Client: Which surface of the target, a YopX family protein from the Bacillus cereus group, does this minibinder cover?

Target sequence: MIRLKFRAYDSLENKMYEVTEISFERGQIGVLFRGHLKNYFDFDEVLLLQFTGWADKHNNEIYEKDILMKKEEKYIVDYDFNCNGYICTSTSHNKSYHLNDLIKSGYVVEGSSLLTK

Starting binder: GPQTFDDLVEGMVESDDPEVKREYLLAIVDFLKRNGITDYDEAEEKIVAEMKAAGRPEQIGGMRKELREIYEKRRERRRRRRR

Modelled complex:
């Protein structure tokens, strides 16, 4: 399983990109748009969002800041350093669960919480 | 996919979708930045010259509007993020 996969969020353009390159030497992040257009950002121009290593029951890969949804219940995926793992926090209630528990309960990716406004 | 400055400008002028055109323009700005061109007037001059060479001078006005917006957004973000 490839665990080093990222998306890059550009808040100025409200756009999400798949990351194809991270260059520490150049201080740059390479992305592809629509599968073919290469673009580059400096590290401070985008928010990197890591693949969690997990997928929902439809094989949609789950990334940081994704919304997991079942019926009308929504949770946002974040890494929690206190728990050393991915924790999902409700958008409407003061509830949090481990990512694996929501996957087992049938929650699926609806999209990124960064793009829903 | 386009990797040269000329290819990026060609992709921009040949695209019908304004959103795709803007994405090409963002890639052009990044390409110029990586090649040491960060000044708006210098970037505009190079893009305009290539658009004329590509036979699409009628698109220059729209490109200038988008380019100015891109540079202003990035300038304002830098001001807000400075310590």
């Amino acid at each position: 399983m490839i665990r080093l996969k990222f998306r890059a969020y550009d808040s100025l353009e409200n756009k999400m990109y798949e990351v194809t390159e991270i260059s520490f030497e150049r201080g740059q992040i390479g992305v592809l748009f629509r599968g073919h257009l290469k673009n580059y950002f400096d590290f401070d121009e985008v928010l990197l969002l890591q693949f969690t290593g997990w997928a929902d029951k439809h094989n949609n890969e789950i990334y940081e800041k994704d919304i997991l949804m079942k019926k009308e219940e929504k949770y946002i995926v974040d890494y929690d350093f206190n728990c050393n793992g991915y924790i999902c926090t409700s958008t409407s209630h003061n509830k949090s669960y481990h990512l694996n528990d929501l996957i087992k309960s049938g929650y699926v990716v609806e999209g990124s919480s960064l793009l829903t406004k | 996919g386009p990797q040269t400055f000329d290819d990026l400008v060609e992709g921009m002028v040949e695209s019908d979708d304004p959103e795709v055109k803007r994405e090409y323009l963002l890639a052009i700005v990044d390409f110029l930045k990586r090649n040491g061109i960060t000044d708006y007037d210098e970037a505009e001059e190079k893009i305009v010259a290539e658009m004329k060479a590509a036979g699409r001078p009628e698109q220059i006005g729209g490109m200038r509007k988008e380019l100015r917006e891109i540079y202003e957004k990035r300038r304002e973000r830098r001001r807000r993020r400075r310590r």

Consultant: It covers several strands and the adjoining loops. The target's Phe33 and Leu37 form a hydrophobic patch, with charged residues such as Glu13, Lys15, Arg34 and Glu45 around it. The binder meets them mainly through its second helix. All structures and binding changes here come from computed assessments of predicted interfaces, not from measurement.

Client: The first round is Glu23Leu, in helix 2. The glutamate forms salt bridges with target Lys15 and Arg34 and rests on Phe33. What happens?

Consultant: It is predicted to diminish binding sharply. No reliable pose emerges, probably because leucine cannot pair with the two positive charges.

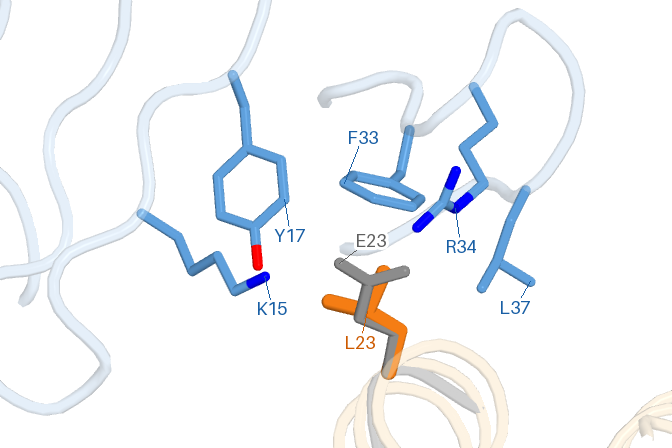
Glu23Leu overlaid on the earlier pose near target Lys15, Phe33 and Arg34, with the old side chain gray, the new one orange and target residues blue. Throughout, dashed lines are the polar contacts of just the one model drawn; the discussion ignores those that don't recur across predictions.

Client: What about Ala27Ile, on the same helix, where alanine touches target Leu37?

Consultant: This is far superior by the score and becomes the parent sequence, on which further replacements are made. Isoleucine reaches target Phe33 and Asn39 as well as Leu37, apparently filling space that alanine leaves empty. Elsewhere, binder Leu26 gains contact with target Phe33, and binder Arg34 and Arg81 gain hydrogen bonds to target Asn39 and the Asp44 backbone, respectively.

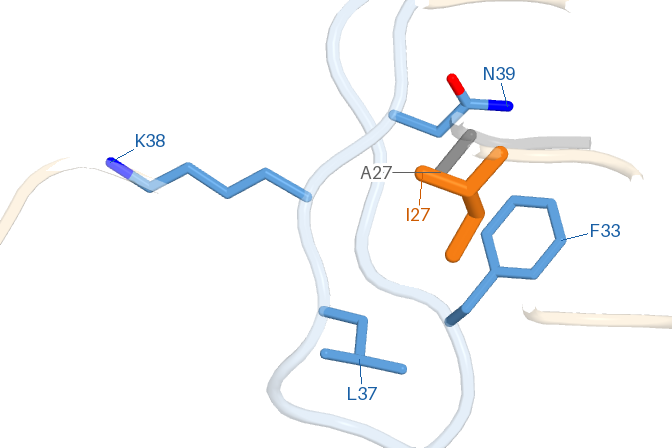
Ala27Ile beside target Phe33, Leu37 and Asn39.

Client: Asp30, a turn along, lies against target Asn39 and hydrogen-bonds to it. How does Asp30His fare?

Consultant: It is predicted to destabilize the complex greatly, and the binder's placement becomes uncertain. The bulkier ring may not fit where aspartate makes its hydrogen bond.

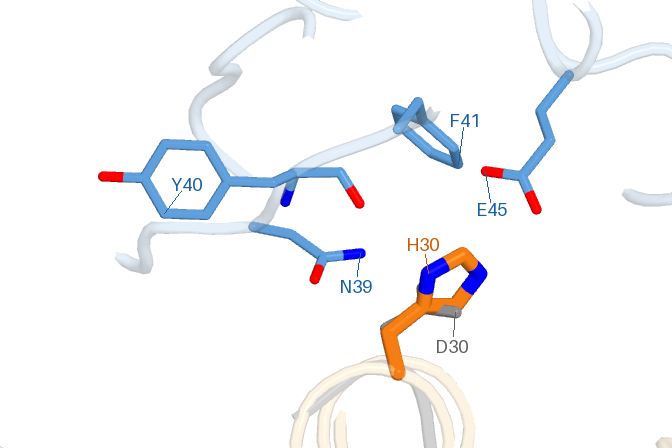
Asp30His overlaid on the earlier pose, near target Asn39, Tyr40 and Glu45.

Client: And Arg22Lys? That helix 2 arginine has a salt bridge to target Glu13.

Consultant: By the score, lysine is far inferior, and it yields no dependable pose. The charge is unchanged, so arginine's reach or its broad hydrogen-bonding tip may be what counts.

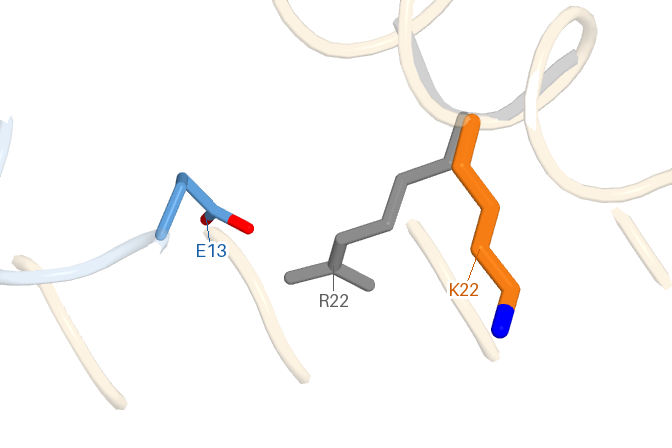
Arg22Lys overlaid on the earlier pose, beside target Glu13.

Client: The binder's own Arg34, in helix 2, hydrogen-bonds to target Asn39 and leans on Tyr40. What does Arg34Val do?

Consultant: It is predicted to diminish binding. Valine only grazes target Gln28 and seems too short to reach either former partner.

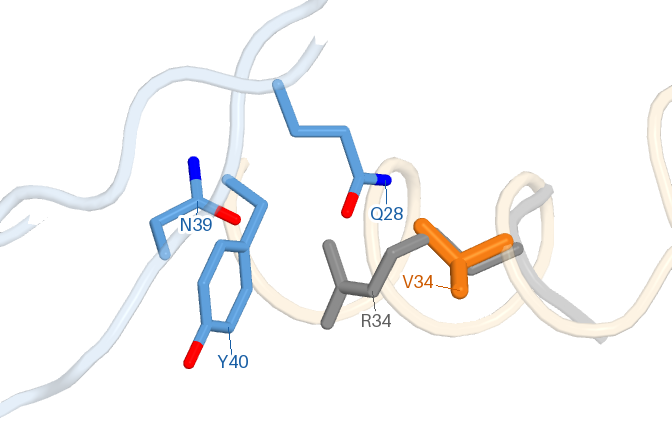
Binder Arg34Val with target Gln28, Asn39 and Tyr40.

Client: Next is Val20Ala, early in helix 2, where valine sits against the target's Arg34.

Consultant: That replacement is predicted to stabilize the complex, and it joins Ile27 in the parent sequence. Alanine touches the same arginine, so the contacts do not explain the gain.

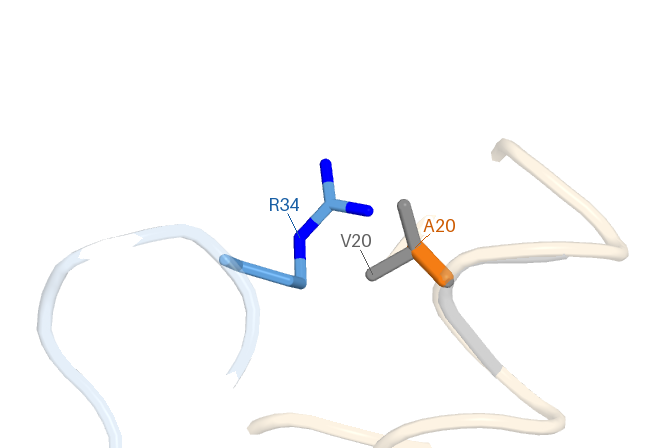
Val20Ala beside target Arg34.

Client: Binder Ile27 now lies on target Phe33, Leu37 and Asn39. How does Ile27Met compare?

Consultant: The two are about level by the score, so isoleucine stays. Methionine covers the same residues, although binder Ala20 loses touch with target Arg34. The patch appears to accept more than one hydrophobic shape.

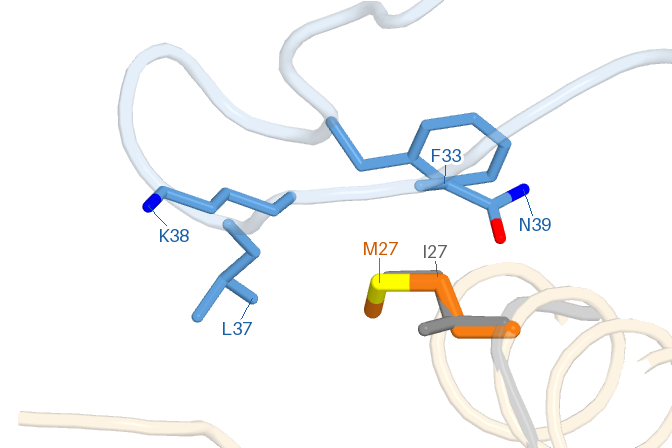
Ile27Met with target Phe33, Leu37 and Asn39.

Client: What of Tyr24Lys? This helix 2 tyrosine rests against target Leu37.

Consultant: It is predicted to destabilize the complex severely. Lysine still touches Leu37, but binder Gln3 loses its packing and backbone hydrogen bond with target Lys38. The aromatic ring may support that neighboring part of the interface.

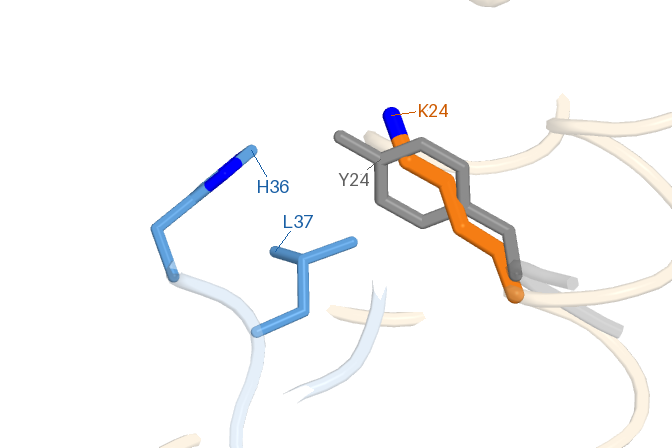
Tyr24Lys near target His36 and Leu37.

Client: This round is Glu23Ala. The glutamate pairs with target Lys15 and Arg34, and lies against Phe33 and that arginine.

Consultant: The variant is far inferior by the score. The binder adopts a different pose, with alanine against target Phe24. That suggests the salt bridges help determine where the helix sits.

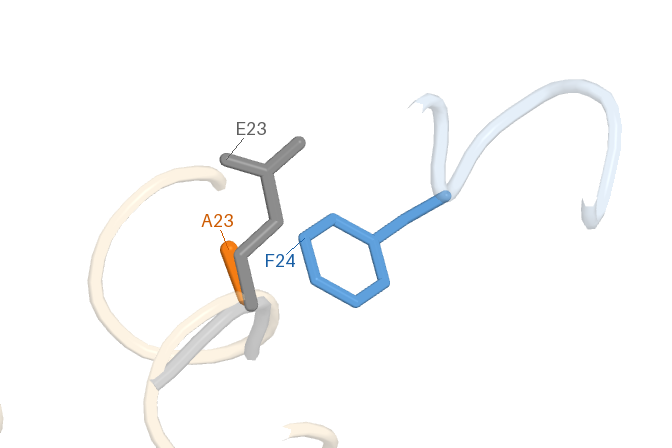
Glu23Ala near target Phe24, with the old binder overlaid on the new pose.

Client: And Ile27Arg, at the position covering target Phe33, Leu37 and Asn39?

Consultant: Arginine is predicted to diminish binding greatly, and no trustworthy pose is found. Burying a charge against a largely hydrophobic patch probably costs too much, since it must shed its surrounding water.

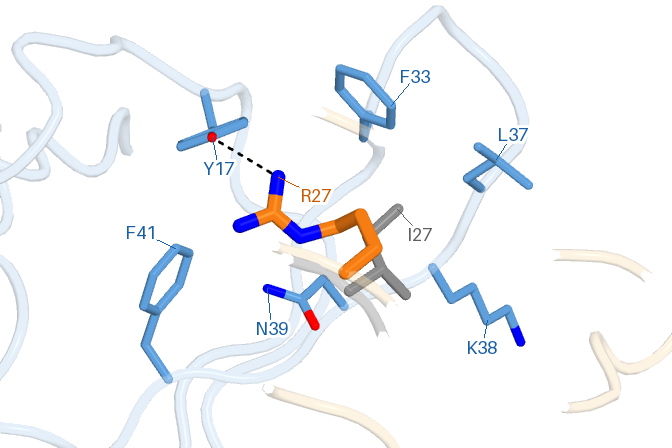
Ile27Arg among target Phe33, Leu37, Asn39 and Phe41.

Client: In helix 4, Arg81 makes a salt bridge and a backbone hydrogen bond with target Asp44. What comes of Arg81Tyr?

Consultant: Predicted binding is essentially unchanged, and the parent sequence keeps arginine. Tyrosine has no consistent partner, while binder Asp30 comes near the like charge of target Glu45. The Asp44 contacts seem to add little, perhaps because water competes for them.

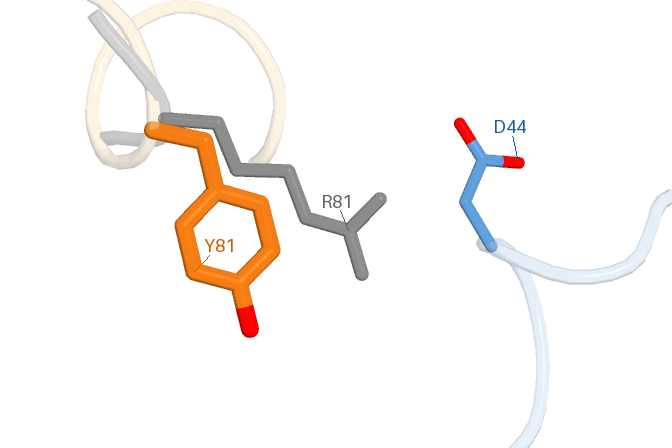
Arg81Tyr beside target Asp44.

Client: Lys73, also in helix 4, hydrogen-bonds to the backbone of target Leu12 and pairs with Glu13. How about Lys73Arg?

Consultant: It is roughly equal by the score and is not carried forward. Arginine keeps both interactions, and both it and binder Arg74 pack against target Leu12, while binder Arg77 loses its packing on target Glu45. Either positive side chain seems to serve.

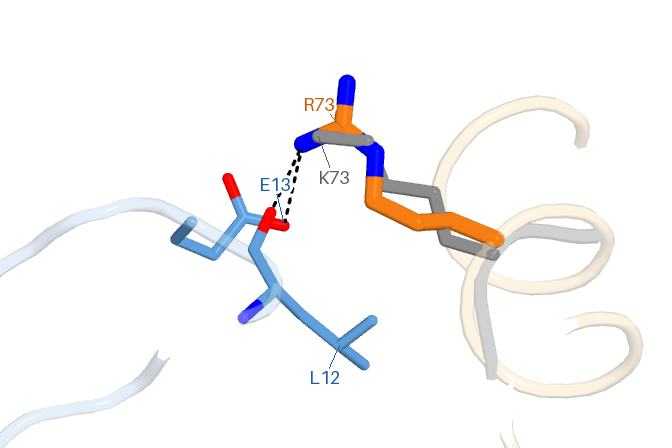
Lys73Arg with target Leu12 and Glu13.

Client: Gln3, in a binder loop, lies along target Lys38 and hydrogen-bonds to its backbone. What does Gln3Asn give?

Consultant: It is predicted to destabilize the complex markedly. Asparagine keeps the hydrogen bond but loses the packing. Being one carbon shorter may be the cause, though that small contact change hardly explains so large an effect.

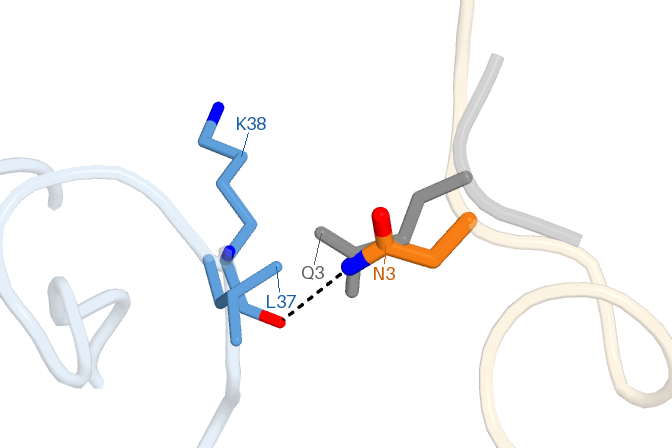
Gln3Asn near target Leu37 and Lys38.

Client: Another binder loop residue, Asp17, only brushes target Arg34. What happens with Asp17Leu?

Consultant: Leucine is far inferior by the score, and the pose cannot be placed with confidence. So faint a contact does not account for that. Aspartate might help start helix 2, or offer longer-range attraction to the arginine.

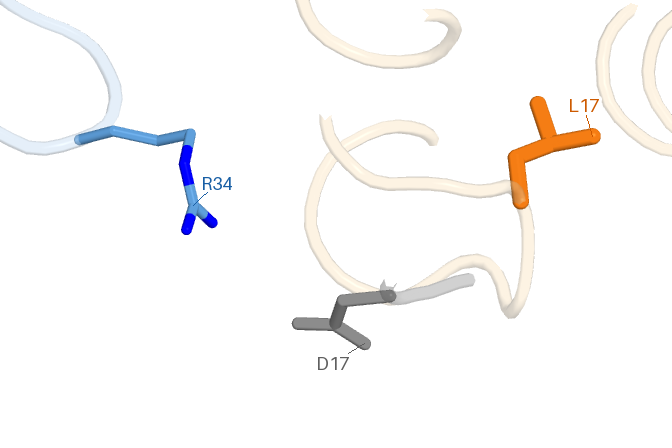
Asp17Leu overlaid on the earlier pose, near target Arg34.

Client: How does Glu23Arg do, given the glutamate's contacts with target Lys15, Phe33 and Arg34?

Consultant: It is predicted to diminish binding steeply. The binder shifts to another pose, where the new arginine finds no lasting contact. Repulsion from the target's two positive side chains is a likely reason.

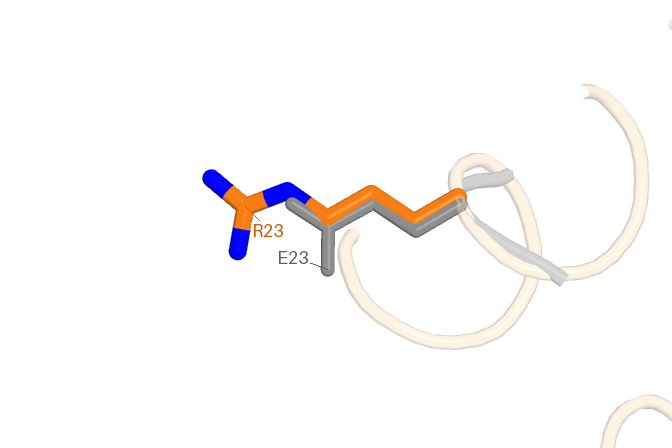
Glu23Arg with the old binder overlaid on the new pose and no target residue close enough to draw.

Client: And Ile27Val, where isoleucine meets target Phe33, Leu37 and Asn39?

Consultant: The predicted stability of the complex is about the same, so isoleucine remains. Valine keeps all those contacts, suggesting that a small branched hydrophobic group is enough to cover the patch.

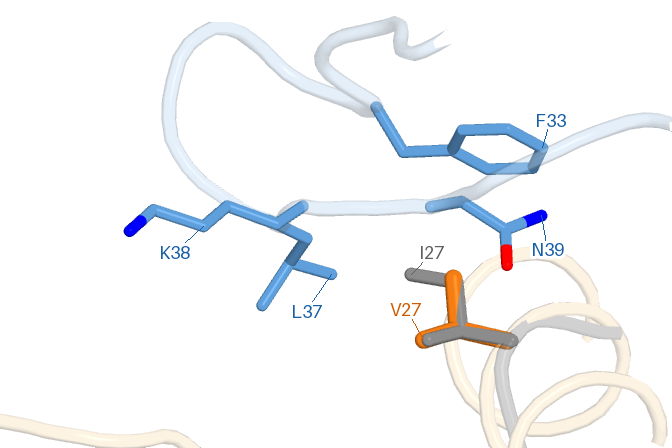
Ile27Val with target Phe33, Leu37 and Asn39.

Client: What about Glu23Asp? The glutamate still bridges to target Lys15 and Arg34 and touches Phe33.

Consultant: Aspartate is predicted to boost binding and enters the parent sequence. It keeps both salt bridges and the packing, and binder Asp17 gains a salt bridge to target Arg34. The shorter acid may hold that arginine where both aspartates can reach it.

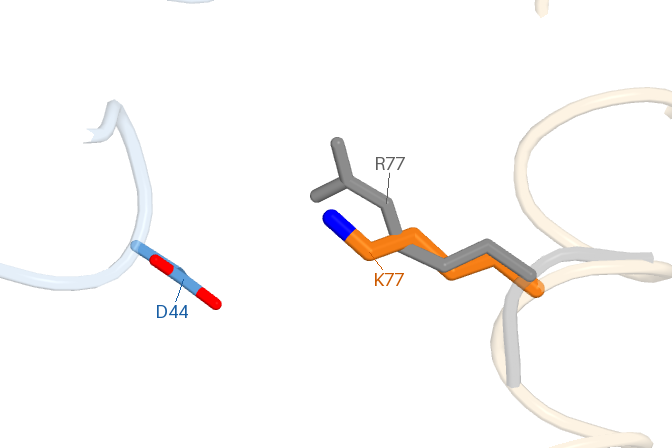

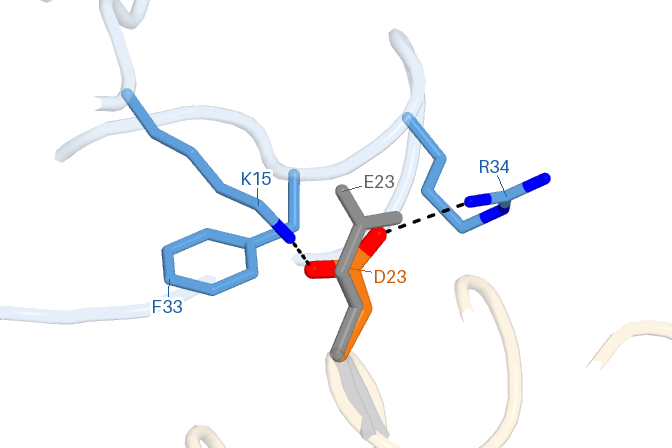

Client: One replacement comes just before Glu23Asp, on the parent sequence that still has glutamate: Arg77Lys. That helix 4 arginine pairs with target Asp10, touches Leu12 and Glu45, and hydrogen-bonds to the Glu45 backbone. How does it fare?

Consultant: It is predicted to destabilize the complex greatly and is not kept. The pose changes, and lysine holds no consistent contact. Arginine's branched tip probably engages several partners in a way that lysine's single amine cannot.

Client: Then comes Tyr24Gln, on the parent sequence carrying Asp23. The tyrosine lies against target Leu37.

Consultant: Glutamine is inferior by the score, so tyrosine stays. It still touches Leu37, but binder Gln3 again loses its hold on target Lys38, and binder Arg77 loses a salt bridge to target Glu45. Both replacements here suggest that the ring supports contacts beyond its own.

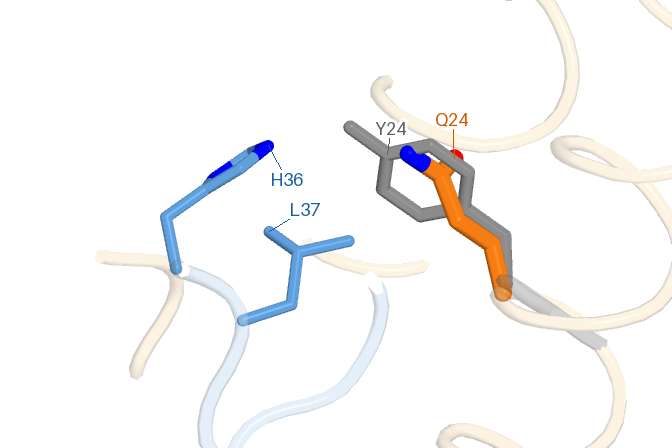
Tyr24Gln near target His36 and Leu37.

Client: Which design is best overall?

Consultant: Val20Ala/Glu23Asp/Ala27Ile, which is far superior to the starting binder by the score and has a confidently predicted interface.

Final sequence: GPQTFDDLVEGMVESDDPEAKRDYLLIIVDFLKRNGITDYDEAEEKIVAEMKAAGRPEQIGGMRKELREIYEKRRERRRRRRR

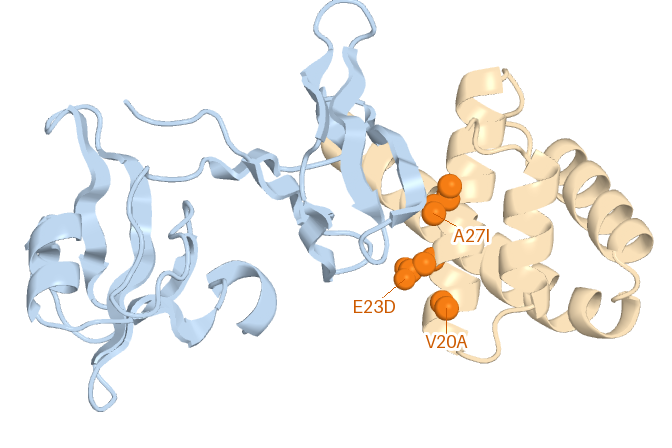
The whole final complex, with the target pale blue, the binder pale orange and the side chains of Val20Ala/Glu23Asp/Ala27Ile as orange spheres.

Client: So what does this target want from a binder?

Consultant: The predictions favor a helix with a hydrophobic center and well-matched charges around it. Binder position 27 needs a nonpolar side chain larger than alanine over target Phe33 and Leu37, with isoleucine, valine and methionine about equal. Position 23 needs an acid, preferably aspartate, facing target Lys15 and Arg34, and alanine is favored over valine at position 20.

Around that core, the predictions favor keeping the binder's Gln3, Asp17, Arg22, Tyr24, Asp30, Arg34 and Arg77, while positions 73 and 81 tolerate the replacements tried. They argue against putting a charge on the hydrophobic patch, removing or reversing the charge at 23, trading the ring at 24 for a flexible polar chain, or substituting lysine for arginine at 22 or 77.